The target was the Polymerase nucleotidyl transferase domain-containing protein from Bacteroidota.

Target sequence: MIGKELANNIIEVLLPYMPSKIGIFGSYARNENKEGSDLDILISLKKPISLLKLVQLQQTLTDDLGIPVDLVTENSLKNPRLKQFIYHDLVTIYNEEE

Starting minibinder: EEEEEFELDEDELRRMIRGLFRRFAVLARRNDDKYEAELVEFATLFASGDAKGRRRLFKAFAEIFDGLGEDEEADVEDELWLIKFARRRR

Predicted structure:
């Protein structure tokens, strides 16, 4: 369950990195989140970022939102079972083509 | 010779170090014995808990990760997420 204000906050933090898409998966996307649940975010980037920057972004989102955030780039997803888990639940909150 | 460092506060650095260490552990596991000495050294620095150790550890991680190709970084993240999913309750 993700509100409009929360989605806009996520987008605002991530836009400088020129994402093509941002999505939510996991318990928040399934409306099964509880107090303390991680907010799972998938980001599609046109230009890769370093692992250092990825970790920094994840921490910035966690600090800004006040909830633990796990951030994964679409470019890093290679395992088919992991892809299946993520895309099954994925709710897109930003798509540059729109 | 000028050294550029991030001006991170200690709480931010502490939190980043944990995330970077987890990724380094995956990297080391994927590369057989290549990083065994670094694993011991970095674990020692992490356990020290002081600001000097954290800054040294951050610089060491930055150097290692900067030397990786994009595919290897992606492999590290992919495996980290697979581990996270195996542990999570839904």
């Amino acid at each position: 369950m993700i509100g409009k204000e929360l989605a806009n906050n996520i987008i605002e933090v991530l836009l400088p990195y020129m994402p093509s898409k941002i999505g939510i998966f996991g318990s928040y996307a399934r409306n099964e989140n509880k107090e303390g649940s991680d907010l799972d975010i998938l980001i599609s980037l046109k230009k890769p970022i370093s692992l250092l920057k990825l970790v920094q972004l994840q921490q910035t989102l966690t600090d800004d939102l006040g909830i633990p955030v796990d951030l994964v780039t679409e470019n890093s997803l290679k395992n088919p079972r992991l892809k299946q888990f993520i895309y099954h639940d994925l709710v897109t909150i930003y798509n540059e083509e729109e | 010779e000028e050294e550029e460092e991030f001006e991170l506060d200690e709480d931010e650095l502490r939190r980043m170090i944990r995330g970077l260490f987890r990724r380094f552990a995956v990297l080391a596991r994927r590369n057989d014995d290549k990083y065994e000495a670094e694993l011991v050294e970095f674990a020692t620095l992490f356990a020290s808990g002081d600001a000097k150790g954290r800054r040294r550890l951050f610089k060491a991680f930055a150097e290692i990760f900067d030397g990786l190709g994009e595919d290897e970084e992606a492999d590290v993240e992919d495996e980290l997420w697979l581990i996270k999913f195996a542990r999570r309750r839904r």

All structures were predicted, and every effect on binding was judged from those models rather than measured.

The first variant carried F85->L, and the modelled interface deteriorated sharply. In the starting design, the binder's F85 on helix 4 lay against the target's F25, L82 and F85. With leucine there, no reliable pose emerged. Leucine is still hydrophobic, so the size and flat face of the ring probably mattered in this partly aromatic patch.

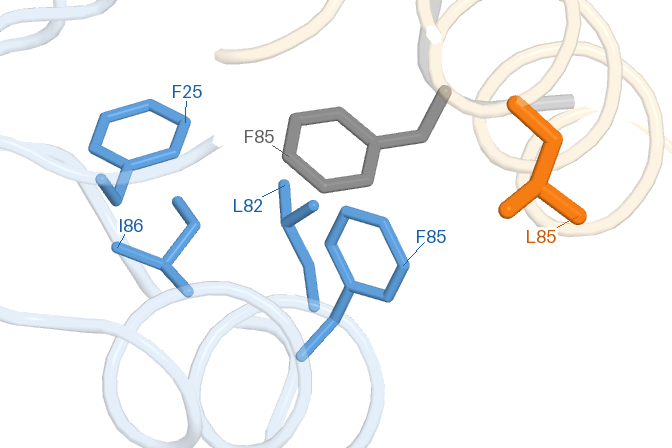
F85->L is shown near the target's F25, L82, F85 and I86, with the old side chain in gray, the new one in orange and target residues in blue. Here and below, any dashes link polar atoms that lie close in one sampled model; some don't hold up in repeat predictions, and the text doesn't count them.

With L20->Y + E73->L, the modelled interface deteriorated badly. The binder's L20 on helix 1 had touched the target's L52 and V55, while E73 on helix 4 had rested on the target's L51. The variant could not be placed with confidence. Either the bulkier tyrosine or the loss of the glutamate could have been responsible.

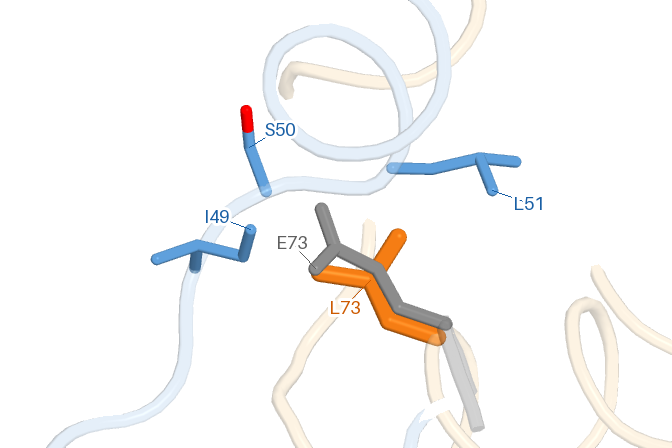
The E73->L swap is shown beside the target's I49, S50 and L51.

D78->E left the modelled interface about level. Like the aspartate on helix 4, the glutamate hydrogen-bonded to the backbone of the target's K78 and N79 and lay against K78. It added packing with the target's N79 and L82, but the pose shifted and the binder's L82 lost the target's N79. These changes may have cancelled out, and the starting sequence remained the best design so far.

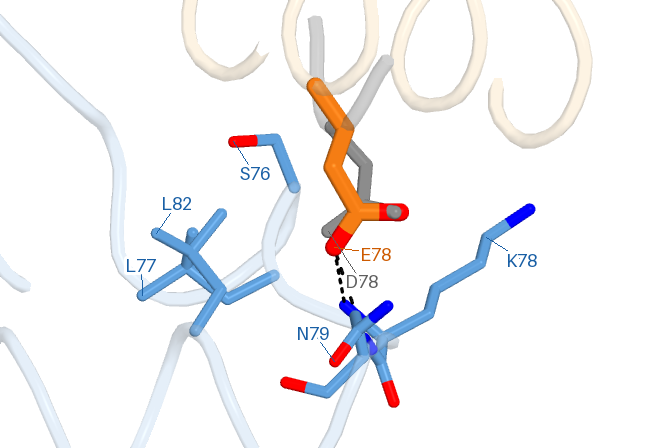
D78->E is shown with the target's S76, L77, K78, N79 and L82.

E73->T caused a large deterioration of the modelled interface. The binder's glutamate had leaned on the target's L51, and the threonine variant had no dependable pose. Threonine is shorter, uncharged and branched near the backbone, so it may have lacked the reach or suited helix 4 less well.

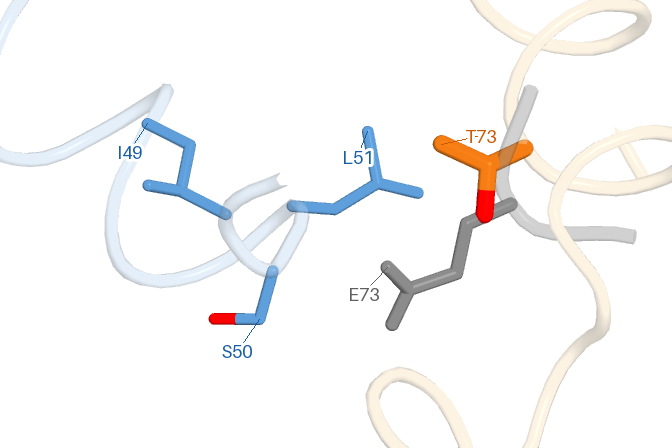
E73->T is shown next to the target's I49, S50 and L51.

The modelled interface deteriorated with E77->R + W81->N, both on helix 4. The binder's E77 had contacted the target's L51, L54 and S76, and its W81 had spanned the target's F25, D70, L71, V72 and L82. The variant's placement was uncertain. Losing so broad a ring was a plausible cause, but its effect could not be separated from the charge reversal.

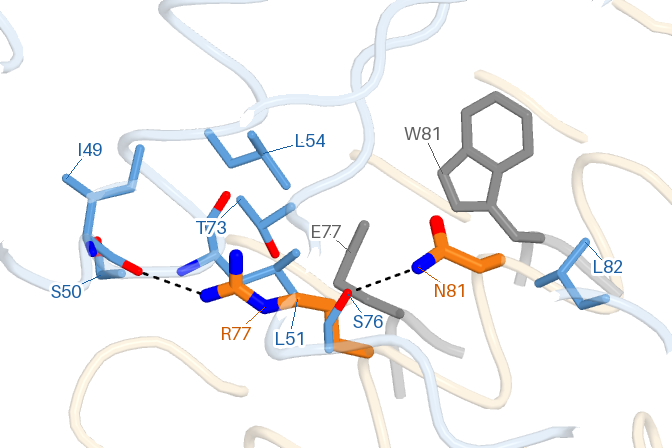
E77->R + W81->N is shown among target residues including L51, L54, T73, S76 and L82.

Under F58->Y + R90->W, the modelled interface deteriorated greatly. The binder's F58 on helix 3 had met the target's L52, whereas R90, at the end of the chain, had no lasting contact. No trustworthy pose was found. A hydroxyl may have been unwelcome beside the leucine, though the new tryptophan could also have contributed.

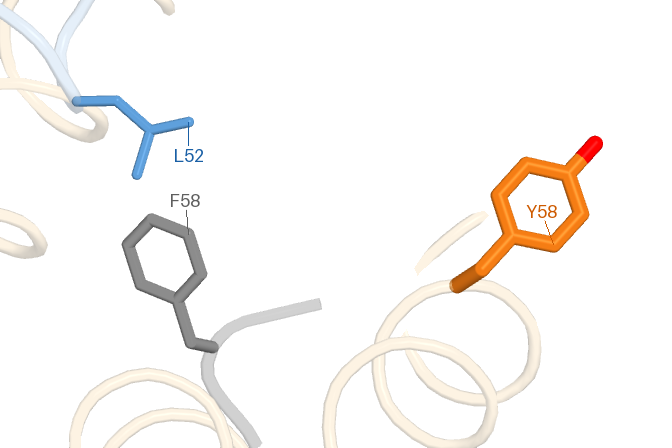
F58->Y is shown by the target's L52, with the variant laid onto the earlier design's pose.

R23->F + F65->Y made the modelled interface deteriorate steeply. The binder's R23 on helix 1 had lain against the target's V55, and F65 on helix 3 against the target's L51. One swap removed a charge and the other added a hydroxyl at a nonpolar contact. With the resulting pose unresolved, neither could be singled out.

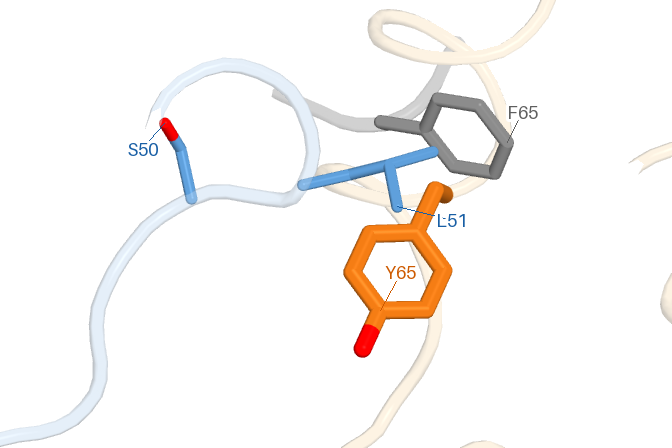
F65->Y is shown beside the target's S50 and L51.

After F85->V, the modelled interface deteriorated. The binder's ring had sat among the target's F25, L82 and F85, and valine gave no convincing pose in its place. Together with the leucine variant, this suggested that a smaller aliphatic side chain could not stand in for the aromatic one.

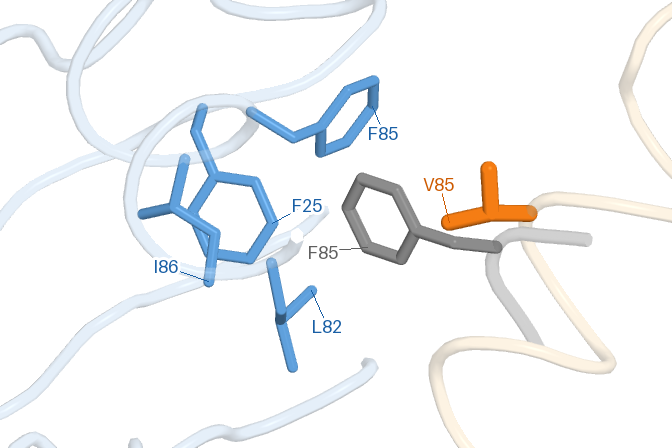
F85->V is shown with the target's F25, L82, F85 and I86.

The pair E77->A + D78->T brought a severe deterioration of the modelled interface. The binder's E77 had reached the target's L51, L54 and S76, while D78 had hydrogen-bonded to the backbone of the target's K78 and N79. The variant could not be docked reliably. Removing two neighbouring carboxylates probably cost both packing and polar anchoring, in unknown shares.

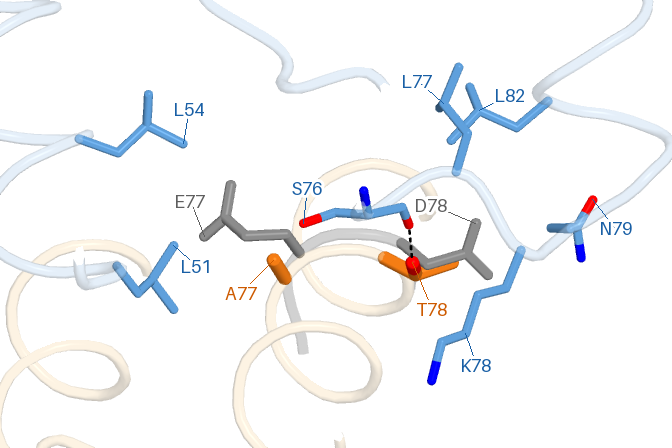
E77->A + D78->T is shown near target residues including L51, L54, S76, K78 and N79.

With F65->M alone, the modelled interface deteriorated heavily. The binder's phenylalanine had covered the target's L51, and the methionine variant lacked a well-defined pose. A flexible chain may have been a poor substitute for the rigid ring, either against the target or in supporting the binder's own helices.

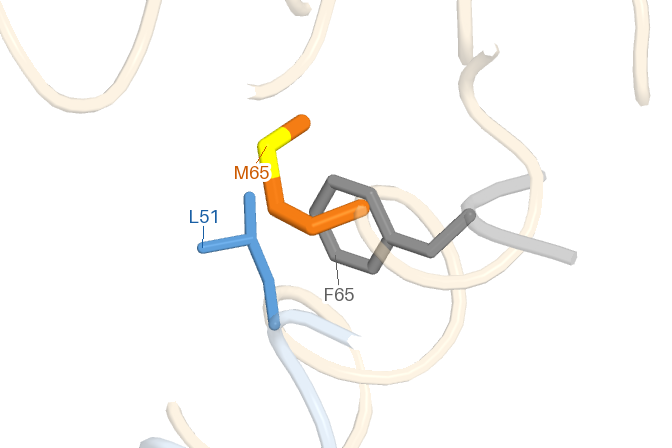
F65->M is shown next to the target's L51.

A62->N led to a major deterioration of the modelled interface. The binder's alanine on helix 3 had only grazed the target's L52, yet asparagine left the pose in doubt. So faint a contact explained little, although a larger, polar side chain may have fitted poorly beside the leucine.

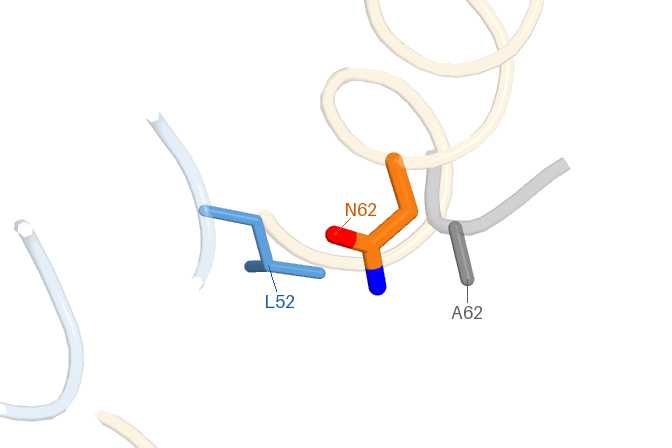
A62->N is shown beside the target's L52.

The modelled interface deteriorated after A74->R. The binder's alanine on helix 4 had sat against the target's S76, and no secure pose was obtained with arginine. The long, charged side chain may have been hard to accommodate where a methyl group had sufficed.

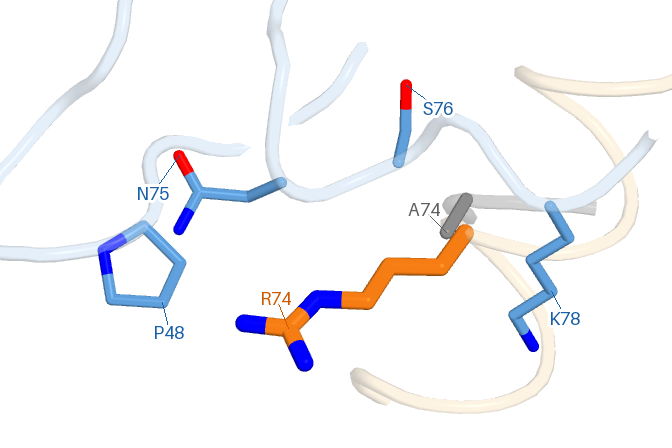
A74->R is shown with the target's P48, N75, S76 and K78.

With G19->E, the modelled interface improved. The binder's glycine on helix 1 had hardly reached the target's V55, whereas the glutamate lay against V55 and hydrogen-bonded to the target's Q58. It probably helped by filling a gap with its carbon chain and offering a polar tip, and glutamate also suits a helix better than glycine. This variant became the best design so far.

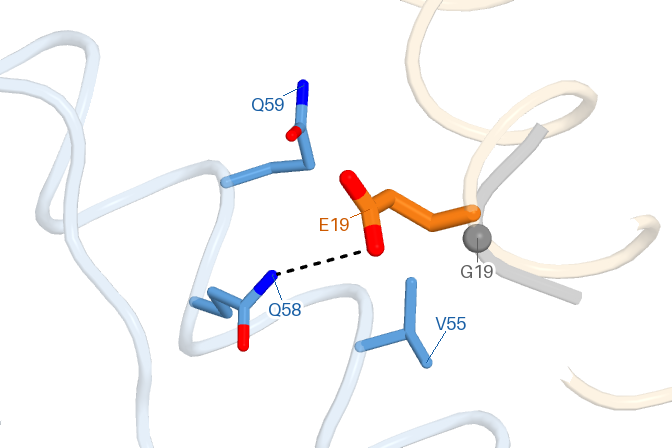
G19->E is shown alongside the target's V55, Q58 and Q59.

Adding E12->R improved the modelled interface. The binder's E12 on helix 1 had been close to the like charge of the target's D63. Arginine formed a salt bridge with D63, hydrogen-bonded to the target's T60 and the backbone of Q56, and rested on Q59. Turning repulsion into attraction likely outweighed a new, unfavorable approach of the binder's E19 to the target's D70. The best design so far now carried both E19 and R12.

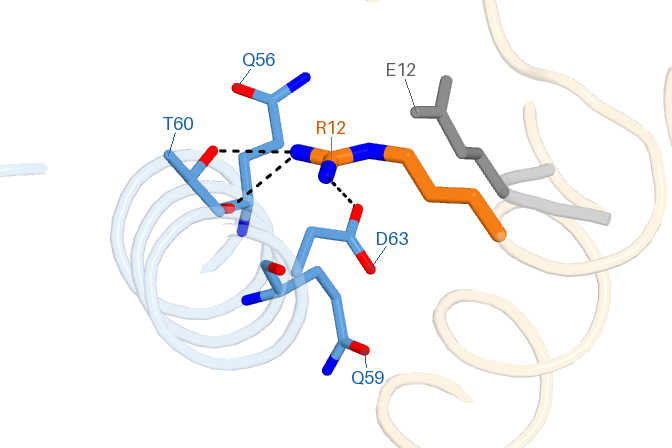
E12->R is shown with the target's Q56, Q59, T60 and D63.

L20->I made the modelled interface deteriorate relative to that design. The binder's leucine had touched the target's L52 and V55, but isoleucine kept only V55. The binder's F58 also lost the target's L52, although its F65 picked up that residue and its R15 gained packing on the target's Q59. Branching nearer the backbone seemed to spoil the fit around L52.

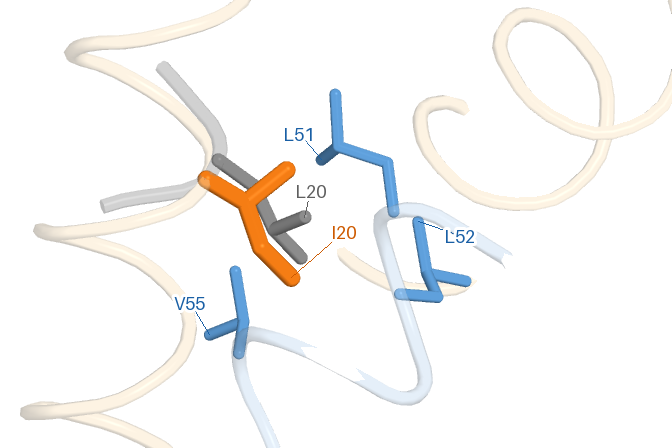
L20->I is shown near the target's L51, L52 and V55.

A deterioration of the modelled interface followed E70->I. Both side chains at this helix 4 position touched the target's P48, so the local contact did not explain it. Further along, the binder's D75 and E77 lost packing on the target's K78 and S76, respectively. The helix may have settled less snugly, even though the binder's E19 no longer approached the target's D70.

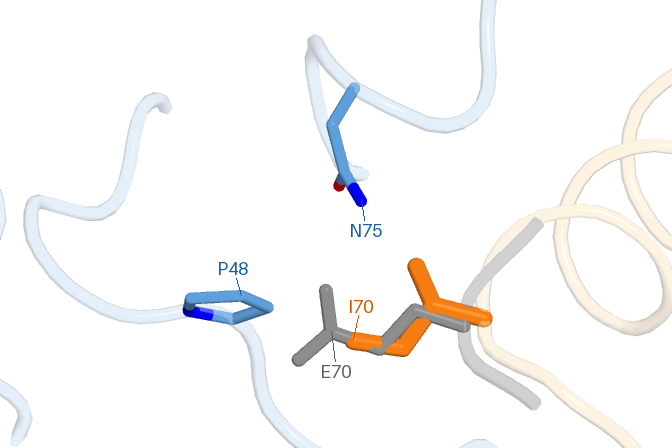
E70->I is shown beside the target's P48 and N75.

When A74->I was tried, the modelled interface deteriorated drastically. Unlike the alanine, which had met the target's S76, isoleucine made no consistent contact. The binder's E19 also moved away from the target's V55 and D70, and its W81 lost the target's L82. As with arginine, added bulk here appeared to disturb the way the binder sat.

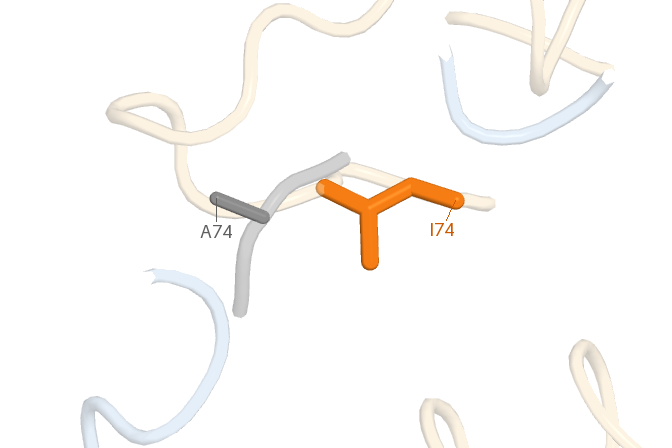
A74->I is shown with the old binder laid onto the new pose and no target residue close enough to be drawn.

D75->S saw the modelled interface deteriorate. The binder's aspartate on helix 4 had packed against the target's K78 and formed a salt bridge with it, while serine only brushed the lysine. The binder's M16 also lost the target's V55. The missing charge pair was the likeliest cause, and easing the repulsion between the binder's E19 and the target's D70 did not compensate.

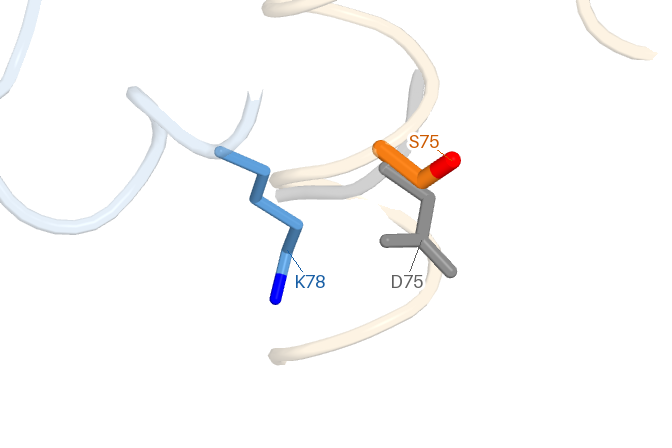
D75->S is shown next to the target's K78.

With M16->I + L82->F, the modelled interface improved. On helix 1, M16 had touched the target's V55, Q56 and Q59, and isoleucine kept only Q59. On helix 4, phenylalanine retained the leucine's contact with the target's N79 and extended to R81, whose flat guanidinium group can suit an aromatic neighbour. The binder's K84 gained a salt bridge to the target's D38 and packing on D70, while its E19 moved clear of D70. The binder's R15 traded a hydrogen bond to the target's Q59 for packing, and its D75 lost packing on the target's K78. Neither swap was tested alone, so the credit belonged to the pair, and both were kept.

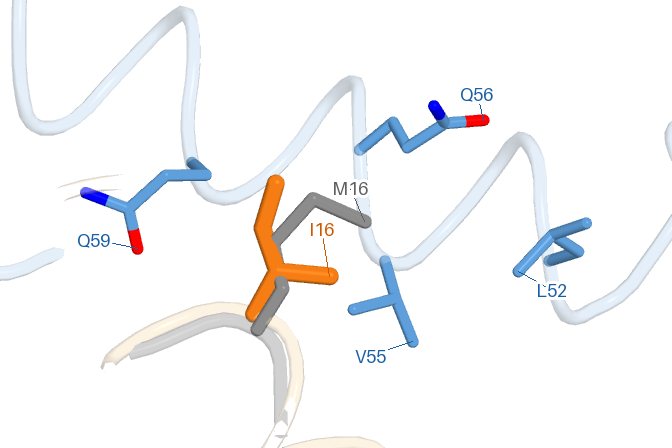
M16->I is shown with the target's L52, V55, Q56 and Q59.

The best design overall combined E12->R + M16->I + G19->E + L82->F. Its modelled interface was confidently predicted and greatly improved over the start.

Final sequence: EEEEEFELDEDRLRRIIRELFRRFAVLARRNDDKYEAELVEFATLFASGDAKGRRRLFKAFAEIFDGLGEDEEADVEDELWFIKFARRRR

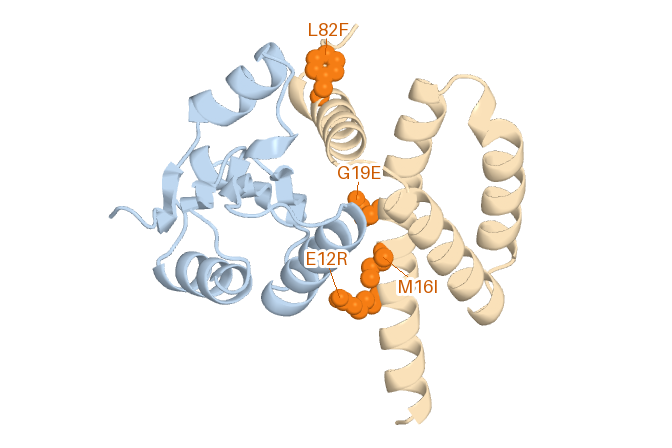
The final complex is shown with the target in pale blue, the binder in pale orange and the side chains that differ from the start as orange spheres.

The predictions favored a binder that covered two hydrophobic patches on the target. Around the target's L51, L52 and V55, they preferred leucine at binder position 20, phenylalanine at 65 and a small alanine at 62, with the binder's F58, R23, E73 and E77 completing the cover. Around the target's F25, V72, L82 and F85, they favored an aromatic ring at binder position 85. The binder's W81 made broad contact there too, though it was never changed alone.

At the polar edges, the predictions favored arginine at binder position 12 for the target's D63, glutamate at 19 for Q58 and aspartate at 75 for K78. Either acidic residue served at 78, against the backbone of the target's K78 and N79. The binder's R15 and K84 supplied further salt bridges, and its I16 and F82 were supported only as a pair. The predictions disfavored smaller aliphatic residues at binder position 85, methionine at 65, asparagine at 62, bulk at 74, beta-branched residues at 20, 70 and 73, and an acid facing the target's D63.